Student: The nanobody covers a patch of a four helix bundle protein where the start of the target chain, a middle helix and the end of the last helix come together. These are the starting sequences.

Target: MRDYKKLEVWKKAHELNMFIKKNIAIQFPKEERFELTSQLTRASLSIPLNIVEGCGRFTDKDFAHFLDNALGSANEIDYCCLCALELKYISEDDYEKVNQSINEVRAMLISFLKFLRSGGTKP

Nanobody: QLQLVESGGGLVQAGGSLRLSCTASGSTSPMGWFRQGPGKEREFVAYISASGGSTYYADSVKGRFTISRDNAKNTLYLQMNSLKSEDTAVYYCAAIPLSNPDELVWGKGTRVTVSS

In silico complex, binder last:
Amino acid sequence: MRDYKKLEVWKKAHELNMFIKKNIAIQFPKEERFELTSQLTRASLSIPLNIVEGCGRFTDKDFAHFLDNALGSANEIDYCCLCALELKYISEDDYEKVNQSINEVRAMLISFLKFLRSGGTKP
Amino acid sequence: QLQLVESGGGLVQAGGSLRLSCTASGSTSPMGWFRQGPGKEREFVAYISASGGSTYYADSVKGRFTISRDNAKNTLYLQMNSLKSEDTAVYYCAAIPLSNPDELVWGKGTRVTVSS
């Protein structure tokens, strides 16, 4: 079993999750509690959880599948935060901070996926 | 146009050790090792993050192989211990260049043969 705590991508995903919960989601109005806030917080947790689950898998292809799910969750966060910006729940400054962190995590996921998927002989 | 040059391959007895090196012609981000055994598909061996702080190994080599890098020298290493006949393969260095992060660049490979 992999120690997910040693993966840089997990550390960055964990930091993103905590930042969103502590600094972003709390700014949303109560009306969003079961809508936008719920979607954002679920997607934010999903990134590090998928990395953790992938670390428990036997094959690199299974691990890559979970990292792909994590990438999808990063895209969900990106959209949720854009909505929050346009609905004026968060400042442009806060949006930029989150966007920068999302992009960093996405880049790490994409890079790691490239290595995992480059196994196998290409025709 | 990043170039990767592997070295350190050779013939070694089972149970022995070998250290592979890969020198990059420029700065890189994540790097890794792959291998292709006779009649087999190329398989992932090991990954190291840009900083060198995060590593990941295929289950078949975990505990026996150690990946490391020296960013001052643009050099990637693979320390291979307790070698088995199943480790016989051409070992390829791979890297993602800083200038074009959408591509994985490959070295030409270095052959490792583990005799029984």
């Amino acid at each position: 079993m992999r120690d997910y705590k040693k993966l840089e991508v997990w550390k960055k995903a964990h930091e993103l999750n905590m930042f969103i919960k502590k600094n972003i989601a709390i700014q949303f109005p109560k009306e969003e509690r079961f809508e936008l806030t719920s979607q954002l917080t679920r997607a934010s947790l999903s990134i590090p959880l998928n990395i953790v689950e992938g670390c428990g898998r036997f094959t690199d292809k299974d691990f890559a599948h979970f990292l792909d799910n994590a990438l999808g969750s990063a895209n969900e966060i990106d959209y949720c935060c854009l909505c929050a910006l346009e609905l004026k729940y968060i400042s442009e400054d806060d949006y930029e901070k989150v966007n920068q962190s999302i992009n960093e995590v996405r880049a790490m996921l994409i890079s790691f996926l490239k290595f995992l998927r480059s196994g196998g002989t290409k025709p | 146009q990043l170039q990767l040059v592997e070295s350190g391959g050779g013939l070694v007895q089972a149970g022995g050790s070998l250290r592979l090196s890969c020198t990059a012609s420029g700065s890189t981000s994540p790097m890794g090792w792959f291998r292709q055994g006779p009649g087999k598909e190329r398989e992932f061996v090991a990954y190291i993050s840009a900083s060198g702080g995060s590593t990941y190994y295929a289950d078949s080599v975990k505990g026996r192989f150690t990946i490391s890098r020296d960013n001052a020298k643009n050099t990637l290493y693979l320390q291979m211990n307790s070698l088995k006949s199943e480790d016989t393969a051409v070992y390829y260095c791979a890297a993602i260049p800083l200038s074009n992060p959408d591509e994985l660049v490959w070295g030409k490979g270095t052959r490792v043969t583990v005799s029984s």

What is that surface like?

Tutor: It has hydrophobic residues, including Phe63, Phe112, Phe115 and Leu116, alongside charged Arg2, Glu8, Asp60 and Lys114. Numbering runs sequentially along each chain, without an antibody scheme, and all mutations are in the binder. Every structure and outcome here is a computed prediction, plausible but unmeasured.

Student: What comes of arginine in place of Gly32 and alanine in place of Gly53?

Tutor: Predicted affinity is far lower. The glycines only graze target Phe115 and Lys6, respectively, and the variant cannot be placed reliably. Added side chains may crowd the interface, though either mutation could be responsible.

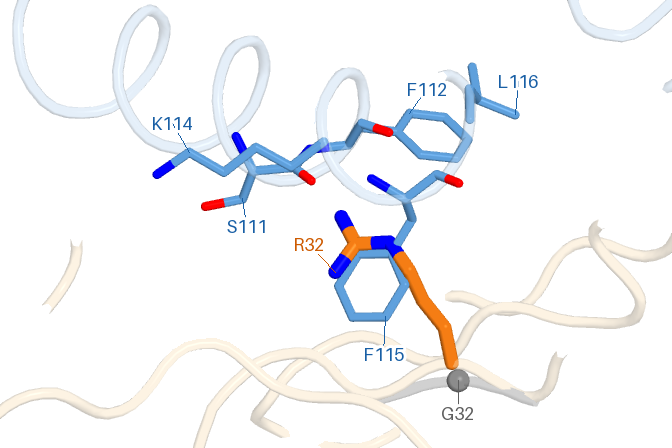
Arginine (orange) in place of Gly32 (gray), overlaid on the earlier pose, with target Phe112 and Phe115 (blue). Each close-up shows one of several predicted models, with close polar atoms joined by dashes; the text goes by what most predictions agree on, which may be fewer bonds.

Student: And alanine in place of Ser54?

Tutor: It is predicted to weaken binding. Ser54 hydrogen-bonds to the backbone of target Lys6 and Glu8 and rests against Leu7. Alanine lacks the hydroxyl, which may be why its binding mode is uncertain.

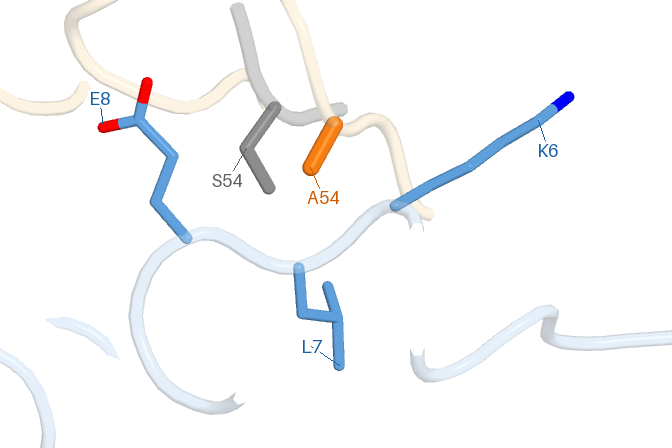
Alanine in place of Ser54, with target Lys6, Leu7 and Glu8.

Student: What about glutamine in place of Ser54?

Tutor: Predicted affinity is about unchanged, so the starting design stays. Glutamine bonds to the backbone of target Glu8 and Val9, apparently replacing what serine offers, while binder Ser49 loses its bond to Glu8.

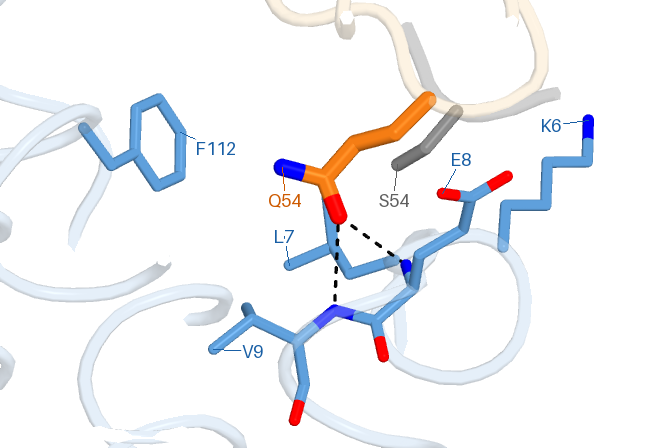
Glutamine in place of Ser54, with target Leu7, Glu8 and Val9.

Student: Lysine in place of Ser54, with isoleucine in place of Ala94?

Tutor: The pair underperforms badly in silico, with no dependable pose. Lysine may suit serine's backbone contacts poorly, or isoleucine may not fit where alanine just brushes target Phe115.

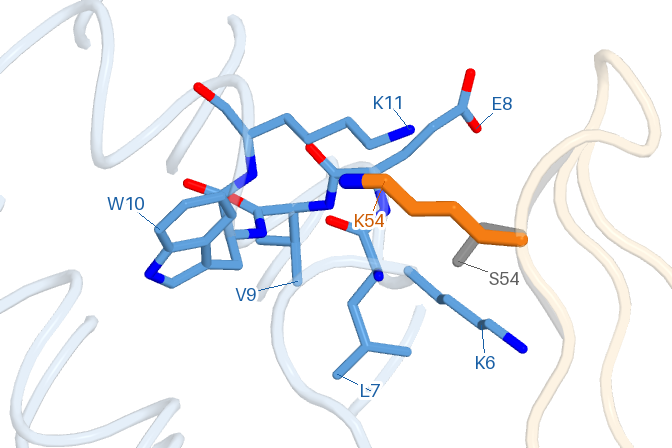
Lysine in place of Ser54, overlaid on the earlier pose, with target Lys6 through Lys11.

Student: How do isoleucine in place of Tyr47 and tyrosine in place of Ile96 fare?

Tutor: They are predicted to weaken binding greatly. Tyr47 lies against target Phe112 and Phe115, and Ile96 against target Ser111 and Phe115. No clear arrangement emerges after the swap, suggesting that shape matters around these rings.

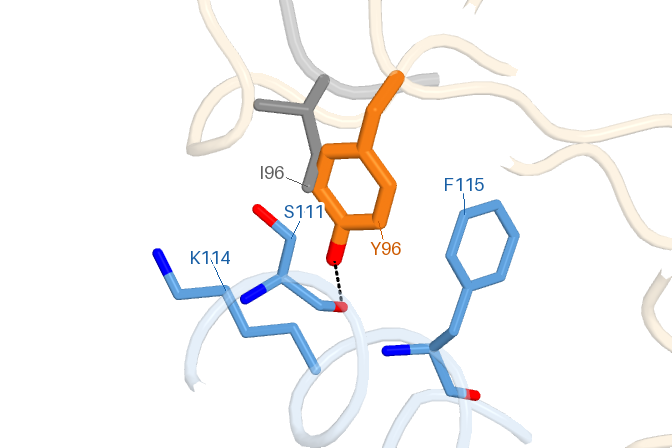
Tyrosine in place of Ile96, with target Ser111, Lys114 and Phe115.

Student: What does alanine in place of Pro30 do?

Tutor: Predicted affinity is higher, making this the best design so far. Both residues touch target Phe115, so the gain may come from relaxing proline's backbone constraint. Binder Tyr47 gains a hydrogen bond to target Ser111, and Ile96 reaches target Lys114, although binder Ser54 and Asp102 lose some contacts.

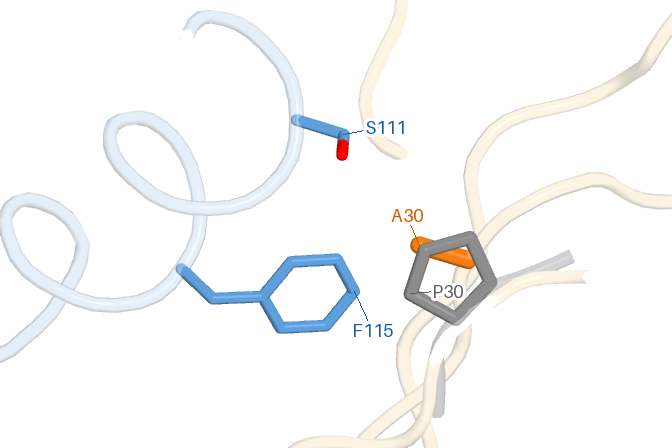
Alanine in place of Pro30, with target Ser111 and Phe115.

Student: Keeping Ala30, what of tryptophan in place of Tyr56 and glutamine in place of Ile96?

Tutor: This step is predicted to strengthen binding, and both mutations carry forward. The larger ring keeps target Arg2, Phe63, Phe112 and a hydrogen bond to Asp60, trading Leu116 and a bond to Arg2 for Leu7 and Cys55. Gln96 packs less widely than isoleucine, but hydrogen-bonds to target Ser111 as binder Tyr47 lets go. Neither mutation can be credited alone.

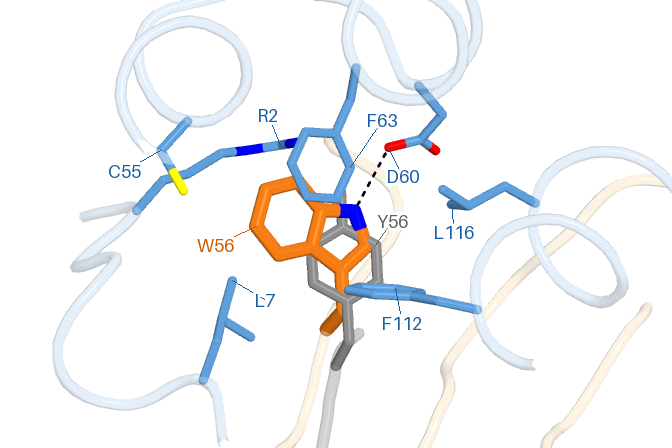
Tryptophan in place of Tyr56, with target Arg2, Leu7, Cys55, Asp60 and Phe63.

Student: And tryptophan in place of Gly32, with tyrosine in place of Ser51?

Tutor: Predicted affinity is much lower, and the pose is unresolved. Tryptophan may be too large beside target Phe115, and the serine that bonds to target Glu8 is gone.

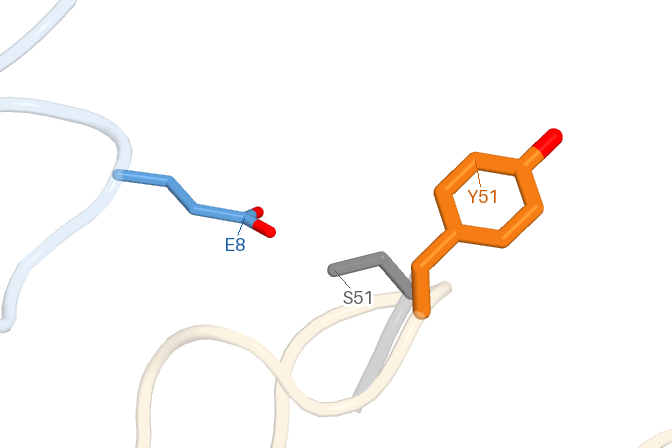
Tyrosine in place of Ser51, overlaid on the earlier pose, with target Glu8.

Student: What about tyrosine in place of Gly32 and asparagine in place of Ser51?

Tutor: This also underperforms severely in silico, without a trustworthy pose. Asparagine is a modest change, which casts suspicion on the ring near target Phe115, but disturbing the bond to target Glu8 could matter too.

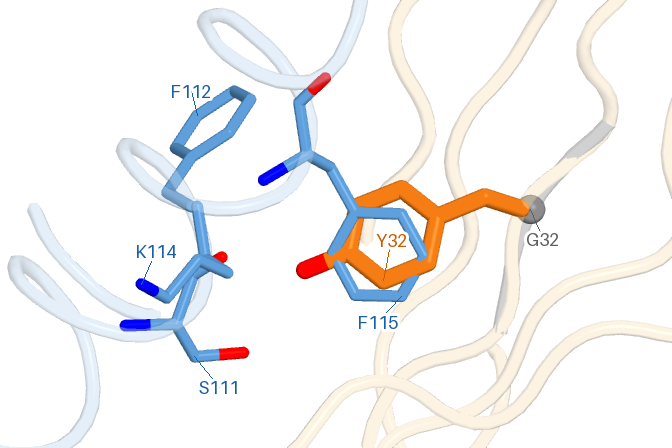
Tyrosine in place of Gly32, overlaid on the earlier pose, with target Phe112 and Phe115.

Student: Glutamate in place of Met31, with isoleucine in place of Leu104?

Tutor: Binding is predicted to weaken sharply, and no reliable complex emerges. Met31 skims target Phe115, while Leu104 sits against target Lys114 and Phe115. A new charge or altered branching may upset this largely hydrophobic region.

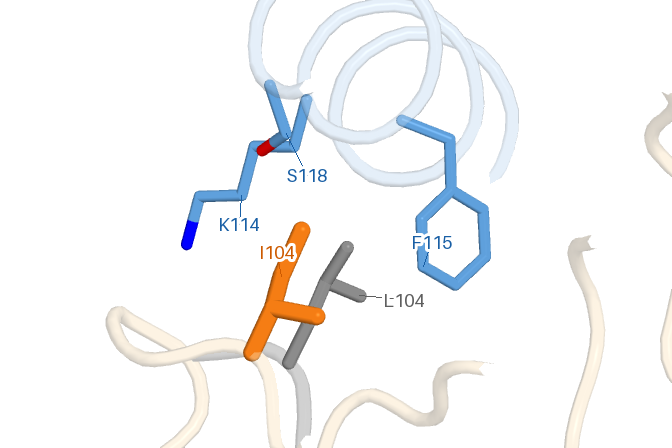
Isoleucine in place of Leu104, with target Lys114, Phe115 and Ser118.

Student: What follows from threonine in place of Ser49 and alanine in place of Ser54?

Tutor: Predicted affinity is far lower. Both serines hydrogen-bond to target Glu8, Ser54 through the target's backbone. Threonine hardly reaches Glu8, alanine retains only target Leu7, and binder Trp56 loses Leu7. The missing polar contacts are a likely cause.

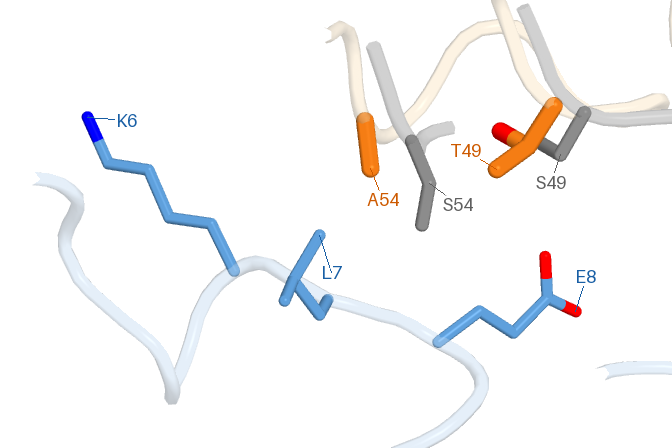
Alanine in place of Ser54 and threonine in place of Ser49, with target Leu7 and Glu8.

Student: And arginine in place of Trp56, with glycine in place of Asp102?

Tutor: They are predicted to weaken binding greatly, leaving the pose in doubt. Arginine replaces a well-packed ring with positive charge near target Arg2. Glycine may loosen the loop whose backbone bonds to target Lys114.

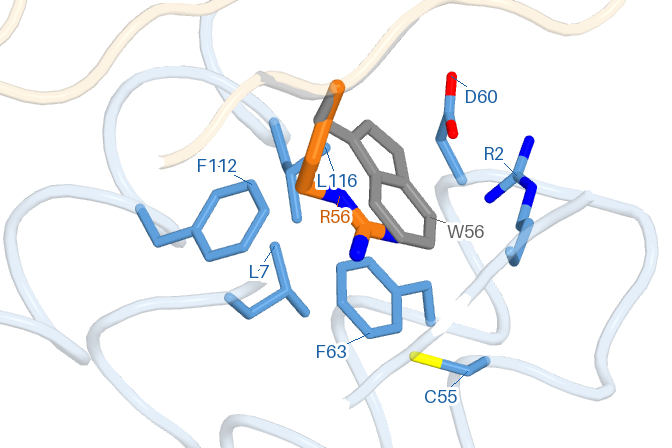
Arginine in place of Trp56, overlaid on the earlier pose, with target Arg2, Asp60 and Phe63.

Student: How about tyrosine in place of Ser51 and phenylalanine in place of Gly53?

Tutor: The variant underperforms in silico. Tyr51 loses serine's bond to target Glu8 and finds no lasting partner. Phe53 leans on Glu8, which glycine scarcely meets, but a ring is probably poor compensation beside a carboxylate.

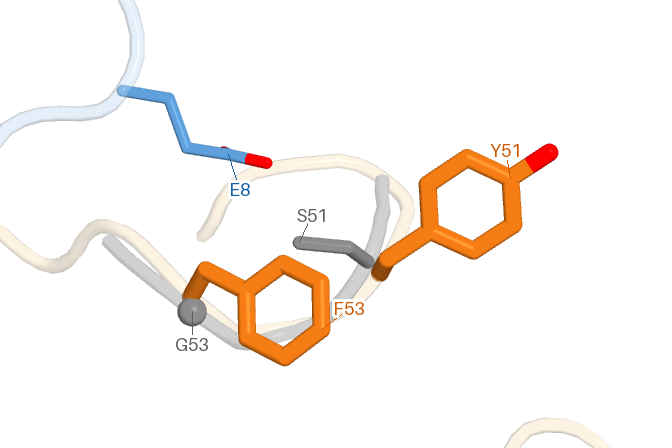
Phenylalanine in place of Gly53 and tyrosine in place of Ser51, with target Glu8.

Student: Leucine in place of Gly32, with lysine in place of Ser54?

Tutor: Predicted affinity is much lower, and the binder has no settled position. Crowding at target Phe115 and loss of serine's bond to the target Glu8 backbone are both plausible.

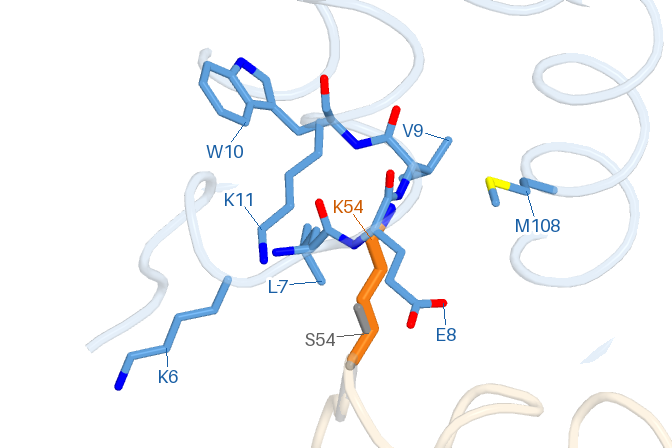
Lysine in place of Ser54, overlaid on the earlier pose, with target Leu7, Glu8 and Val9.

Student: What do histidine in place of Ser49 and arginine in place of Ser51 do?

Tutor: They are predicted to weaken binding. Both positions lose their hydrogen bonds to target Glu8. Histidine meets target Met108 instead, and arginine, despite its complementary charge, makes only glancing contact with Glu8.

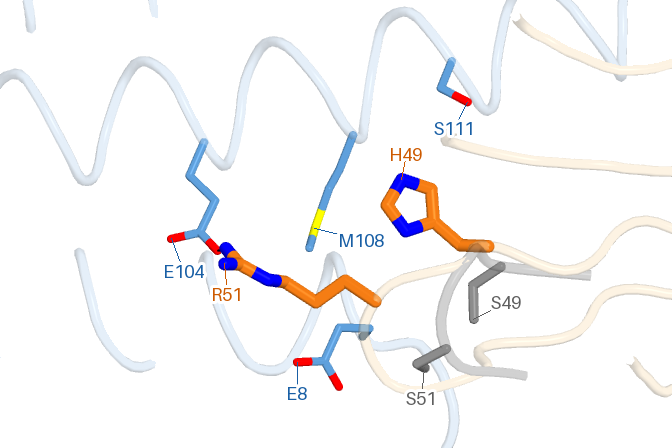
Histidine in place of Ser49 and arginine in place of Ser51, with target Glu8 and Met108.

Student: And leucine in place of Pro101, with tryptophan in place of Leu104?

Tutor: This step underperforms heavily in silico and yields no convincing pose. Pro101 only brushes target Lys114 but may shape its own loop, and tryptophan may overfill leucine's space against target Lys114 and Phe115.

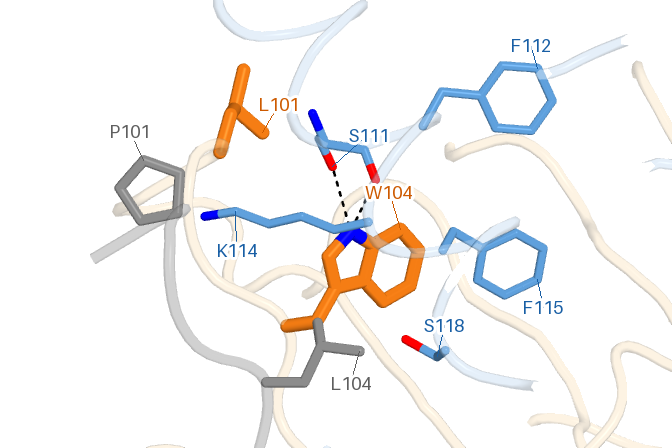
Tryptophan in place of Leu104 and leucine in place of Pro101, with target Lys114 and Phe115.

Student: What of leucine in place of Gly32 and asparagine in place of Tyr47?

Tutor: Predicted affinity is far lower, with the placement again uncertain. The pair adds bulk near target Phe115 and removes a ring that covers target Phe112 and Phe115. Either could be costly.

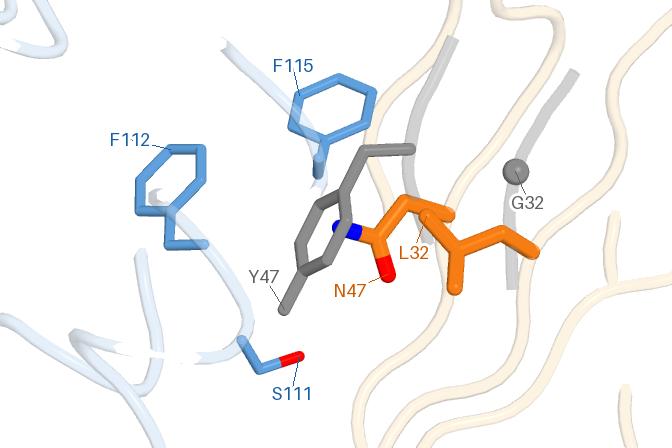
Asparagine in place of Tyr47 and leucine in place of Gly32, with target Phe112 and Phe115.

Student: Tyrosine in place of Trp56, with aspartate in place of Pro101?

Tutor: Predicted affinity is about level, so the best design so far stands. Tyrosine exchanges target Leu7 and Cys55 for Leu116 and a bond to Arg2. Asp101 loses proline's faint contact, while binder Asn100 gains bonds to target Ala107 and Lys114, and Gln96 shifts its bond from target Ser111 to Lys114. Gains and losses may cancel.

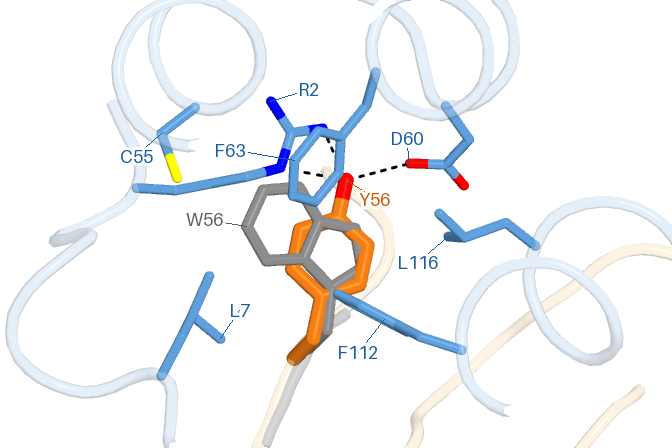
Tyrosine in place of Trp56, with target Arg2, Asp60, Phe63 and Leu116.

Student: How do asparagine in place of Ser54 and isoleucine in place of Thr55 fare?

Tutor: They are predicted to strengthen binding greatly, and both are kept. Asn54 gives up target Leu7 but keeps the Glu8 backbone bond, adds one to the Val9 backbone and reaches Phe112. Binder Gly53 now bonds backbone to backbone with Glu8, and binder Tyr47 regains target Ser111, though Ser49 loses its Glu8 bond and Trp56 its Leu7 contact. Ile55, like threonine, only grazes target Leu7. The contacts point toward asparagine, but isoleucine could help indirectly.

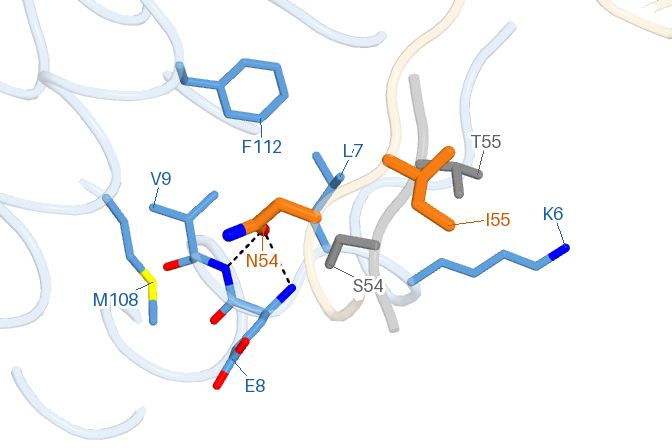
Asparagine in place of Ser54 and isoleucine in place of Thr55, with target Leu7, Glu8, Val9 and Phe112.

Student: Which design is best overall?

Tutor: The one carrying Ala30, Asn54, Ile55, Trp56 and Gln96. It far outperforms the start in silico, with a confidently modelled interface.

Final nanobody: QLQLVESGGGLVQAGGSLRLSCTASGSTSAMGWFRQGPGKEREFVAYISASGGNIWYADSVKGRFTISRDNAKNTLYLQMNSLKSEDTAVYYCAAQPLSNPDELVWGKGTRVTVSS

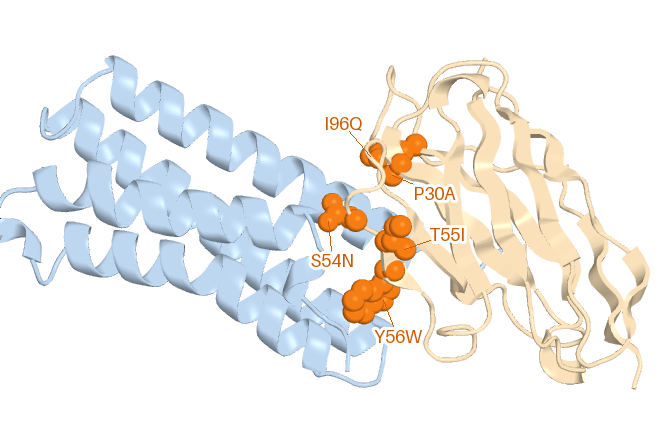
The final complex, with the target pale blue, the binder pale orange and the side chains that differ from the start as orange spheres.

Student: So what does this target want from a binder?

Tutor: The predictions favor a close, mostly hydrophobic fit around target Phe115, supplied by binder Ala30, Phe34, Phe44, Tyr47 and Leu104, with Tyr47 and Gln96 bonding to target Ser111. Binder position 56 suits an aromatic hydrogen-bond donor, tryptophan or tyrosine, that covers target Phe63 and Phe112 while reaching Asp60.

Around target Glu8 and Val9, they favor neutral polar side chains: serine at binder position 51, and at 54 one that can bond to the target backbone, at best asparagine paired with Ile55. At the edges, binder Asp59 forms a salt bridge with target Arg2, and binder Arg42 holds the target's tail, though neither is varied here.

The predictions disfavor alanine at binder position 54. They also disfavor enlarging Gly32 or Ser51, lysine at 54, removing the rings at 47 or 56, and reshaping Leu104, although these warnings all rest on paired mutations.